# Mutations in an antibody Fv against an ABM domain-containing protein

Target, an ABM domain-containing protein: MSEVAVVALIVAKPGAEAKLLEQLEGIVGPTRSEEGALQYDLHRDLQEPRRFIFIERWASEAALAAHARSAHIDAYKRAAADWIESSEIRVASKVA

Starting Fv: VH: QVQLQESGPGLVKPSQTLSLTCSFSGFSSSNTLTSDGWIRQPSGKGLEWLAYISFYGKIYYNPSLKSRLTISKDTSKNQVSLKITSVTAADTAVYFCARFILYDDEYWGQGTLVTVSS VL: DIQMTQSTSSLSASVGDRVTITCRASQRISRYLAWYQQKPGKAVKLLIYYASSLESGVPSRFSGSGSGTDYTLTISSLQQEDFATYFCQQVKSDHYTFGQGTKLEIK

Predicted structure:
Amino acid sequence: MSEVAVVALIVAKPGAEAKLLEQLEGIVGPTRSEEGALQYDLHRDLQEPRRFIFIERWASEAALAAHARSAHIDAYKRAAADWIESSEIRVASKVA
Amino acid sequence: QVQLQESGPGLVKPSQTLSLTCSFSGFSSSNTLTSDGWIRQPSGKGLEWLAYISFYGKIYYNPSLKSRLTISKDTSKNQVSLKITSVTAADTAVYFCARFILYDDEYWGQGTLVTVSS
Amino acid sequence: DIQMTQSTSSLSASVGDRVTITCRASQRISRYLAWYQQKPGKAVKLLIYYASSLESGVPSRFSGSGSGTDYTLTISSLQQEDFATYFCQQVKSDHYTFGQGTKLEIK
Repeated sequence: MSEVAVVALIVAKPGAEAKLLEQLEGIVGPTRSEEGALQYDLHRDLQEPRRFIFIERWASEAALAAHARSAHIDAYKRAAADWIESSEIRVASKVA
Repeated sequence: QVQLQESGPGLVKPSQTLSLTCSFSGFSSSNTLTSDGWIRQPSGKGLEWLAYISFYGKIYYNPSLKSRLTISKDTSKNQVSLKITSVTAADTAVYFCARFILYDDEYWGQGTLVTVSS
Repeated sequence: DIQMTQSTSSLSASVGDRVTITCRASQRISRYLAWYQQKPGKAVKLLIYYASSLESGVPSRFSGSGSGTDYTLTISSLQQEDFATYFCQQVKSDHYTFGQGTKLEIK
């Protein structure tokens, strides 16, 4: 199985930045403990402080699929739903 | 309500091409990270994975059948299709389509029987 | 190819019993294993993914465990609706394979 890269962009509703950040920080540890999690790094956009960015690498599509259905992601989605304005996920294969 | 519906010929003669279509309905148009595929089950036997199109568009085939399989997706019709060339009695089975949505669930159709018989 | 073996083709149990179904991979699959339930006349249903994670809507009496090559599905208190055939599937490789299935019959 080929490694996959992910860029995830999550924008907080105005005023919800701190609450969303707390939830996003909370999934970093559990996610890094998943088998097949090669990289899982949370960033904040330098030009838009309501935008958070995950830069991720997964050992395979199966690893990413297992992550997407993990208990900690399921709990995060329920806890954070009202604070998220938008999200976008791009999945890519390494070219160079 | 989400629904997957397989459609196929029912009966196919040996050496012909089997064509199957899976139609999707009730899914949100915002669910773009989908992996769609085909599985079959001969009568009284286990499940055999055939092919899928991953959520970034890469196609995977069962290597033992790869030379006879073609999977394709038509997003404008909300359909995924499978062709199996040069069929024999060994291709008689119930054929299922399935959809996995990243960060969501996996959904299966009810299956459609295809019999290969002269 | 990674072969998946379910050594028991059928087993019988009573409502309320604890039931364990086993599955062995021909090589290590790093917990990339799913369990499915198939009832006659019903769609195939995913129960467990990543060896131990419950799919949404699956009753908590179902659990999965295992690592390396050896995996189990456990039903802690069997219910009438659990009469079905159960398949394991490896998703470690890019060509998935299923076990042969274990038919659970209720006495």

Every structure and binding effect described here was predicted by computation rather than measured.

Mutant 1. Heavy-chain Y60R in CDR-H2 was paired with light-chain K92S in CDR-L3 (numbering is sequential along each chain). Tyr60 had only grazed the target's Glu61, and Lys92 the target's Met1. The double mutant was predicted to bind better than the starting Fv and became the reference, the design on which further mutations were made. Arg60 formed a salt bridge with Glu61, while Ser92 made no lasting contact. Heavy-chain Tyr52 also gained a hydrogen bond to Glu61 as heavy-chain Ser54 lost one. Placing a positive charge beside this helical glutamate plausibly helped, although neither mutation was tested alone.

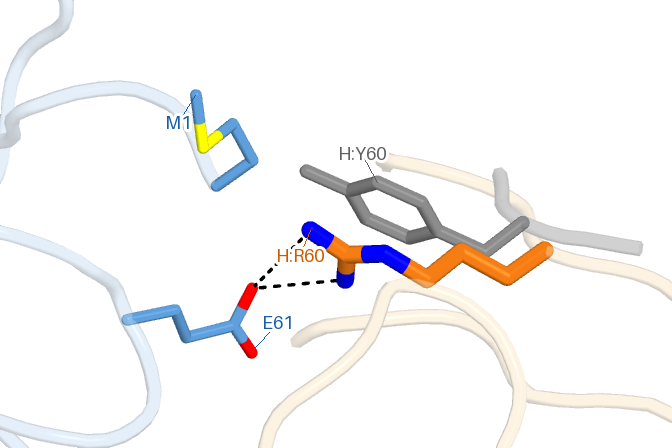
Heavy-chain Y60R with target Met1 and Glu61, showing the old side chain in gray, the new one in orange and target residues in blue. In every panel, a dashed line is a polar contact in that particular model; the text goes by what most predictions agree on, which may be fewer bonds.

Mutant 2. Heavy-chain L102T changed a CDR-H3 leucine that rested against the target's Leu64 and Ala68. The mutation was expected to leave the Fv far less able to bind, and the reference was kept. The complex could not be modelled reliably, so no new contacts could be read. Threonine is shorter and more polar than leucine, and probably covered this nonpolar patch poorly.

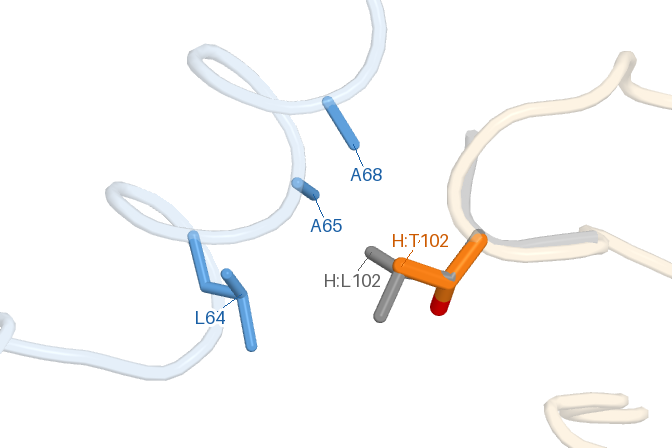
Heavy-chain L102T with target Leu64, Ala65 and Ala68.

Mutant 3. Heavy-chain N31S replaced a CDR-H1 asparagine that had no persistent contact with the target. Its computed effect on binding was roughly neutral, and it was not carried forward. Serine made no stable contact either, so exchanging these small polar residues presumably left the interface undisturbed.

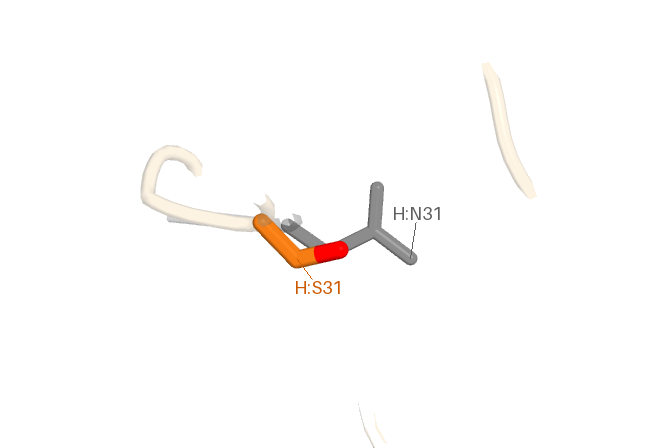
Heavy-chain N31S, with no target residue near enough to draw.

Mutant 4. Heavy-chain L102I exchanged the leucine lying on the target's Leu64 and Ala68 for its isomer. The mutant was predicted to bind far worse, and the reference stood. No trustworthy pose emerged. Isoleucine matches leucine in size and is also hydrophobic, so a greasy side chain alone seemed insufficient. Like threonine, it branches at the beta carbon, and bulk so near the backbone may have distorted the loop or spoiled its fit.

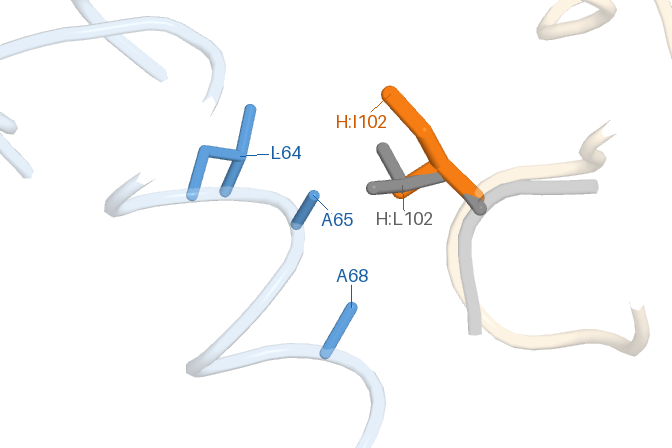
Heavy-chain L102I with target Leu64, Ala65 and Ala68.

Mutant 5. Light-chain S30G removed a CDR-L1 side chain that hydrogen-bonded to the target's Glu35. In the model this left the Fv about as able to bind as before, and the reference was unchanged. Glycine had no regular contact with the target. The bond to this loop glutamate was apparently worth little, as often happens when water can satisfy both partners.

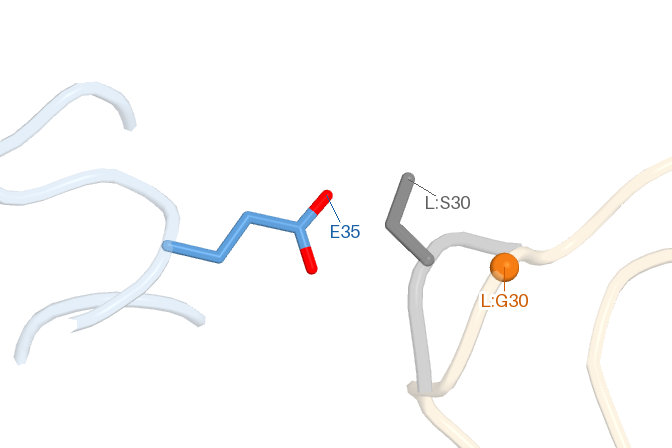
Light-chain S30G with target Glu35.

Mutant 6. Light-chain D94I put a hydrophobic residue in place of a CDR-L3 aspartate that brushed the target's Met1. The predicted effect was negligible, so the aspartate stayed. Ile94 found no steady partner, and heavy-chain Tyr52 lost its hydrogen bond to the target's Glu61. This suggested that neither that bond nor the charge at light-chain position 94 was essential.

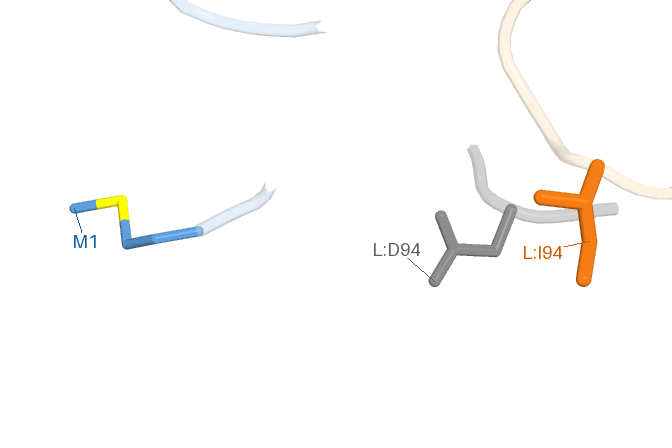
Light-chain D94I with target Met1.

Mutant 7. Light-chain D94E lengthened the same aspartate, in marginal contact with the target's Met1, by one methylene group. The mutant was computed to bind about as well as the reference and was not adopted. Glu94 just reached the target's Ser2. Chain ends are often mobile, which may explain why none of the three side chains gained much from the target's amino terminus.

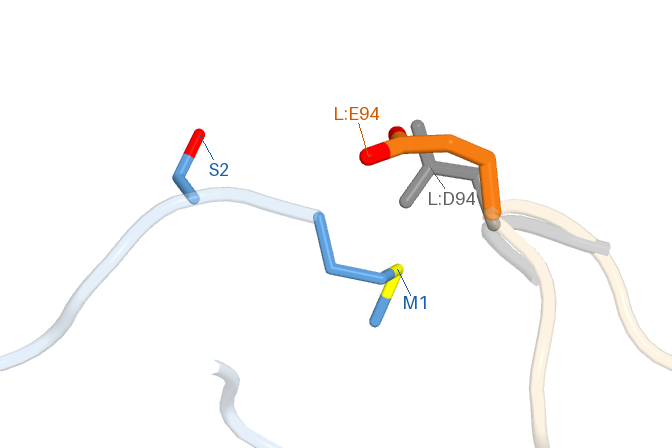
Light-chain D94E with target Met1 and Ser2.

Mutant 8. Heavy-chain Y52T and S54G shrank two CDR-H2 residues. Tyr52 had hydrogen-bonded to the target's Glu61, which Ser54 touched only lightly. The pair was expected to leave the Fv less able to bind and was dropped. Thr52 made no lasting contact, while Gly54 still skimmed Glu61. Heavy-chain Phe55 gained a backbone hydrogen bond to that glutamate, but heavy-chain Tyr56 lost both its hydrogen bond and its packing there. Since the Tyr52 bond had seemed dispensable in mutant 6, a disturbed loop around Tyr56 was the likelier cause, though it could not be assigned to either mutation.

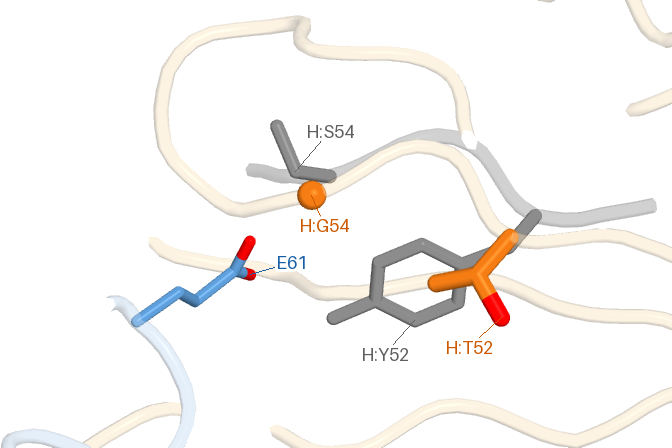
Heavy-chain Y52T and S54G with target Glu61.

Mutant 9. Light-chain Y96W enlarged a CDR-L3 aromatic residue that had no stable contact with the target. Its computed effect on binding was favorable, and the mutant became the reference, retaining heavy-chain Y60R and light-chain K92S. Trp96 did not engage the target either. Two hydrogen bonds disappeared, from heavy-chain Tyr52 to target Glu61 and from light-chain Ser30 to target Glu35, so the contacts did not explain the gain. This part of CDR-L3 usually lies against the heavy chain, where a larger ring might have steadied the binding loops.

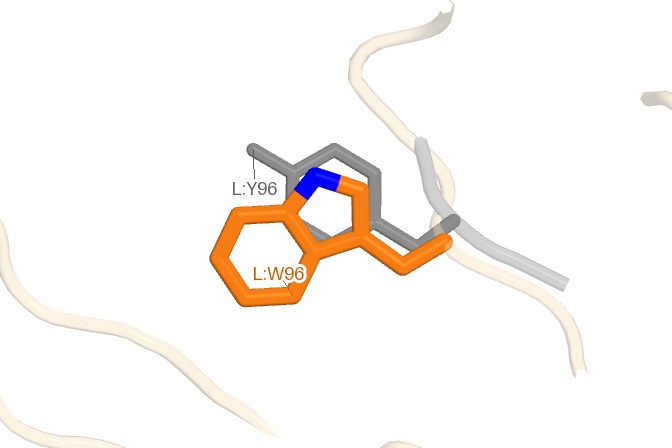
Light-chain Y96W, with no target residue near enough to draw.

Mutant 10. Heavy-chain N31S was made again on the new reference, where Asn31 still lacked a regular target contact. The mutant was predicted to bind about equally well and was set aside. Ser31 also remained unengaged, consistent with a position that contributed little in either background.

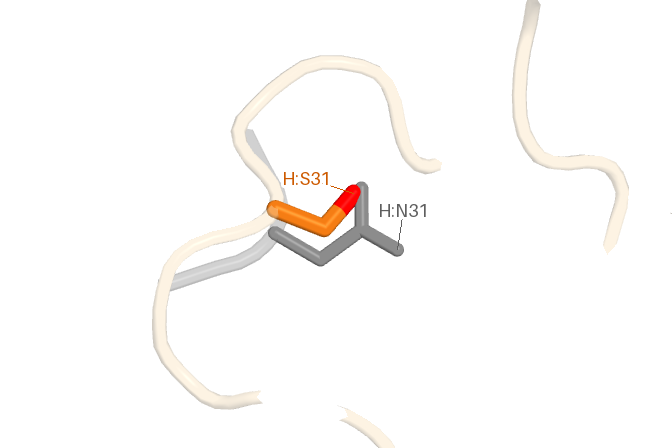
Heavy-chain N31S, with no target residue within drawing distance.

Mutant 11. Light-chain Y49W altered a framework tyrosine that lay against the target's Arg69 and hydrogen-bonded to its backbone. The mutation was expected to leave the Fv about as able to bind, and the reference kept its tyrosine. Trp49 preserved the packing but lost the hydrogen bond. An aromatic face against the arginine therefore seemed to matter more than the hydroxyl group.

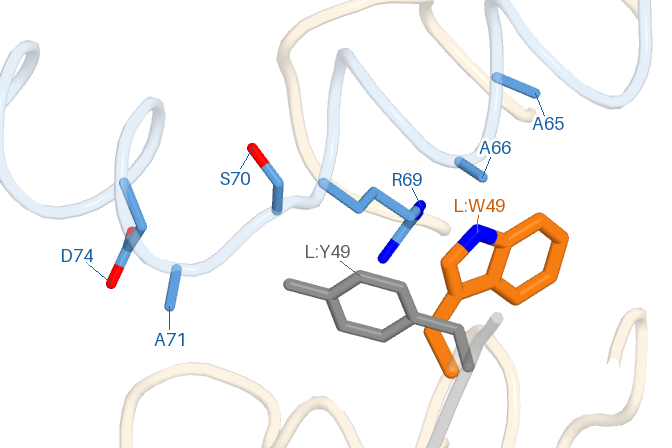
Light-chain Y49W with target Arg69 and neighbors including Ala65, Ala66 and Asp74.

Mutant 12. Heavy-chain F55M was combined with light-chain Y49W. Phe55, in CDR-H2, had sat against the target's Val91, while Tyr49 had packed against and hydrogen-bonded to the target's Arg69. The predicted effect was unfavorable, and neither mutation was kept. Met55 made no steady contact, Trp49 covered target Ala65, Ala66 and Arg69, and heavy-chain Tyr56 lost its hydrogen bond to target Glu61. Because Y49W alone had been neutral, F55M was the probable cause. Flexible methionine may have been a poor substitute for a flat ring against the strand carrying Val91.

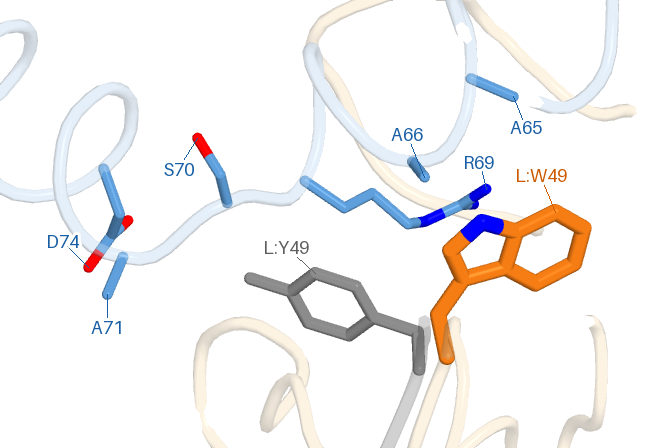
Light-chain Y49W in the double mutant, with target residues including Ala65, Ala66 and Arg69.

Mutant 13. Heavy-chain I101P placed proline in CDR-H3, where isoleucine had made no persistent target contact. The mutant was predicted to bind better and became the reference. Pro101 had no steady contact of its own, but the Fv shifted on the target. Heavy-chain Tyr56 gained packing against target Val91, and light-chain Ser30 regained its bond to target Glu35. Heavy-chain Tyr103 traded a backbone hydrogen bond with target Lys77 for packing against it and left target His67, while heavy-chain Leu102 left target Leu64. With gains and losses so mixed, no single contact explained the result. Proline restricts the backbone and may have held the loop in a shape suited to binding.

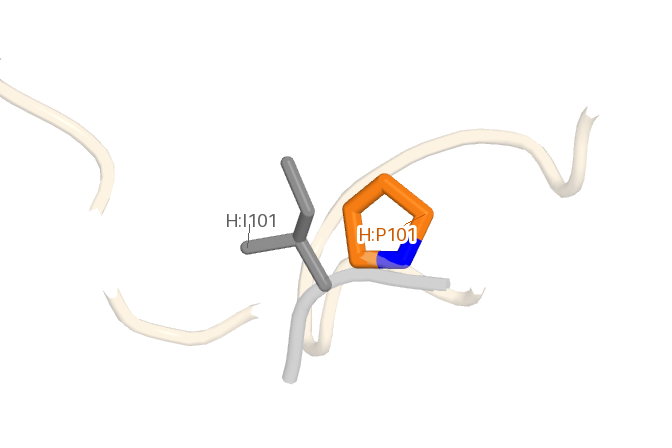
Heavy-chain I101P, with no target residue near enough to draw.

Mutant 14. Heavy-chain L102E introduced a negative charge at the leucine that now rested on the target's Ala68. The mutation was computed to leave the Fv far less able to bind, so leucine was retained. No dependable complex was obtained. A carboxylate is costly to strip of water, and an alanine methyl group offers little in return. All three replacements suggested that this site needed both the shape and the nonpolar character of leucine.

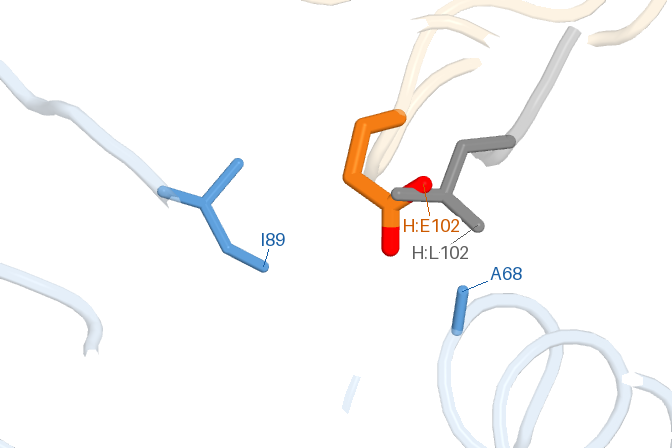
Heavy-chain L102E with target Ala68 and Ile89.

Mutant 15. Heavy-chain Y56D was made together with the heavy-chain reversion R60Y. Tyr56 had hydrogen-bonded to the target's Glu61 and packed against both it and Val91, while Arg60 had formed the salt bridge to Glu61. The predicted effect was strongly unfavorable, and the reference stood. In a shifted pose, Asp56 touched and hydrogen-bonded to target Ser93, and Tyr60 grazed target Ser2. Heavy-chain Ser35 and Ser54 picked up hydrogen bonds to Glu61, but CDR-H3 lost packing against target Ala68, Ile73 and Lys77. Removing a positive charge and adding a negative one near a glutamate probably disfavored the old pose, although the two contributions could not be separated.

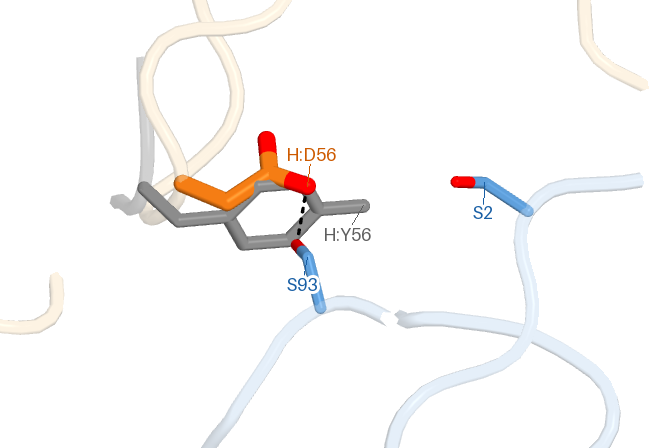
Heavy-chain Y56D with target Ser2 and Ser93, the old binder laid onto the new pose.

Mutant 16. Heavy-chain F55I replaced the ring lying against the target's Val91 with a branched aliphatic side chain. The mutant was predicted to bind far worse and was not kept. Ile55 still touched Val91, and heavy-chain Ser54, Tyr56 and Leu102 gained contacts with target Glu61, Val4 and Leu64, respectively, while heavy-chain Tyr103 left target Lys77. These changes did not account for so large a loss. Together with the methionine mutant, the result hinted that the aromatic ring itself mattered.

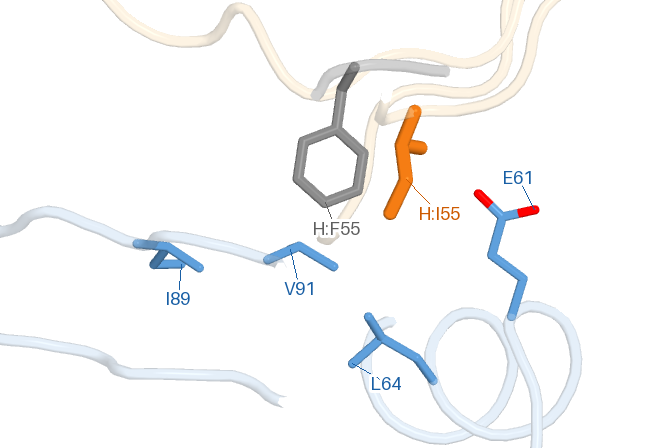
Heavy-chain F55I with target Glu61, Leu64, Ile89 and Val91.

The best design was mutant 13, carrying heavy-chain Y60R and I101P with light-chain K92S and Y96W. It was predicted to bind far better than the starting Fv, and its interface was modelled with moderate confidence.

Final Fv: VH: QVQLQESGPGLVKPSQTLSLTCSFSGFSSSNTLTSDGWIRQPSGKGLEWLAYISFYGKIRYNPSLKSRLTISKDTSKNQVSLKITSVTAADTAVYFCARFPLYDDEYWGQGTLVTVSS VL: DIQMTQSTSSLSASVGDRVTITCRASQRISRYLAWYQQKPGKAVKLLIYYASSLESGVPSRFSGSGSGTDYTLTISSLQQEDFATYFCQQVSSDHWTFGQGTKLEIK

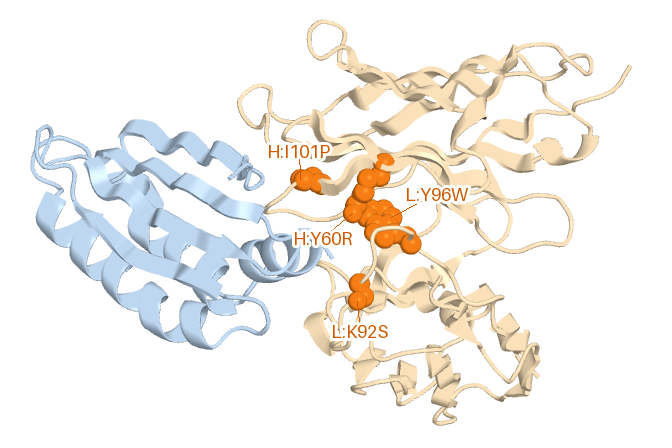
The whole final complex, with the target in pale blue, the binder in pale orange and side chains that differ from the start as orange spheres.

Against this target, the predictions favored closely fitted hydrophobic side chains flanked by complementary charges. On the heavy chain, that meant leucine at 102 against the target's helical Ala68, phenylalanine at 55 against its strand residue Val91, and Tyr56 and Arg60 around its Glu61, though the last two were only changed in double mutants. Heavy-chain Pro101 and light-chain Trp96 were also favored, perhaps for supporting the loops. At light-chain position 49, either tyrosine or tryptophan served against the target's Arg69.

Other modelled contacts were never tested by mutation. Heavy-chain Asp105 and light-chain Glu55 formed salt bridges with target Arg69, heavy-chain Tyr103 covered target Ala68, Ile73 and Lys77, heavy-chain Leu33 met target Ile89, and light-chain Tyr32 and Tyr50 lay on the target's helical alanines.

The predictions argued against beta-branched or acidic residues at heavy-chain 102, losing the ring at heavy-chain 55, shrinking heavy-chain 52 and 54 together, and making CDR-H2 more negative near the target's Glu61. They were indifferent to the mutations tried at heavy-chain 31 and light-chain 30 and 94.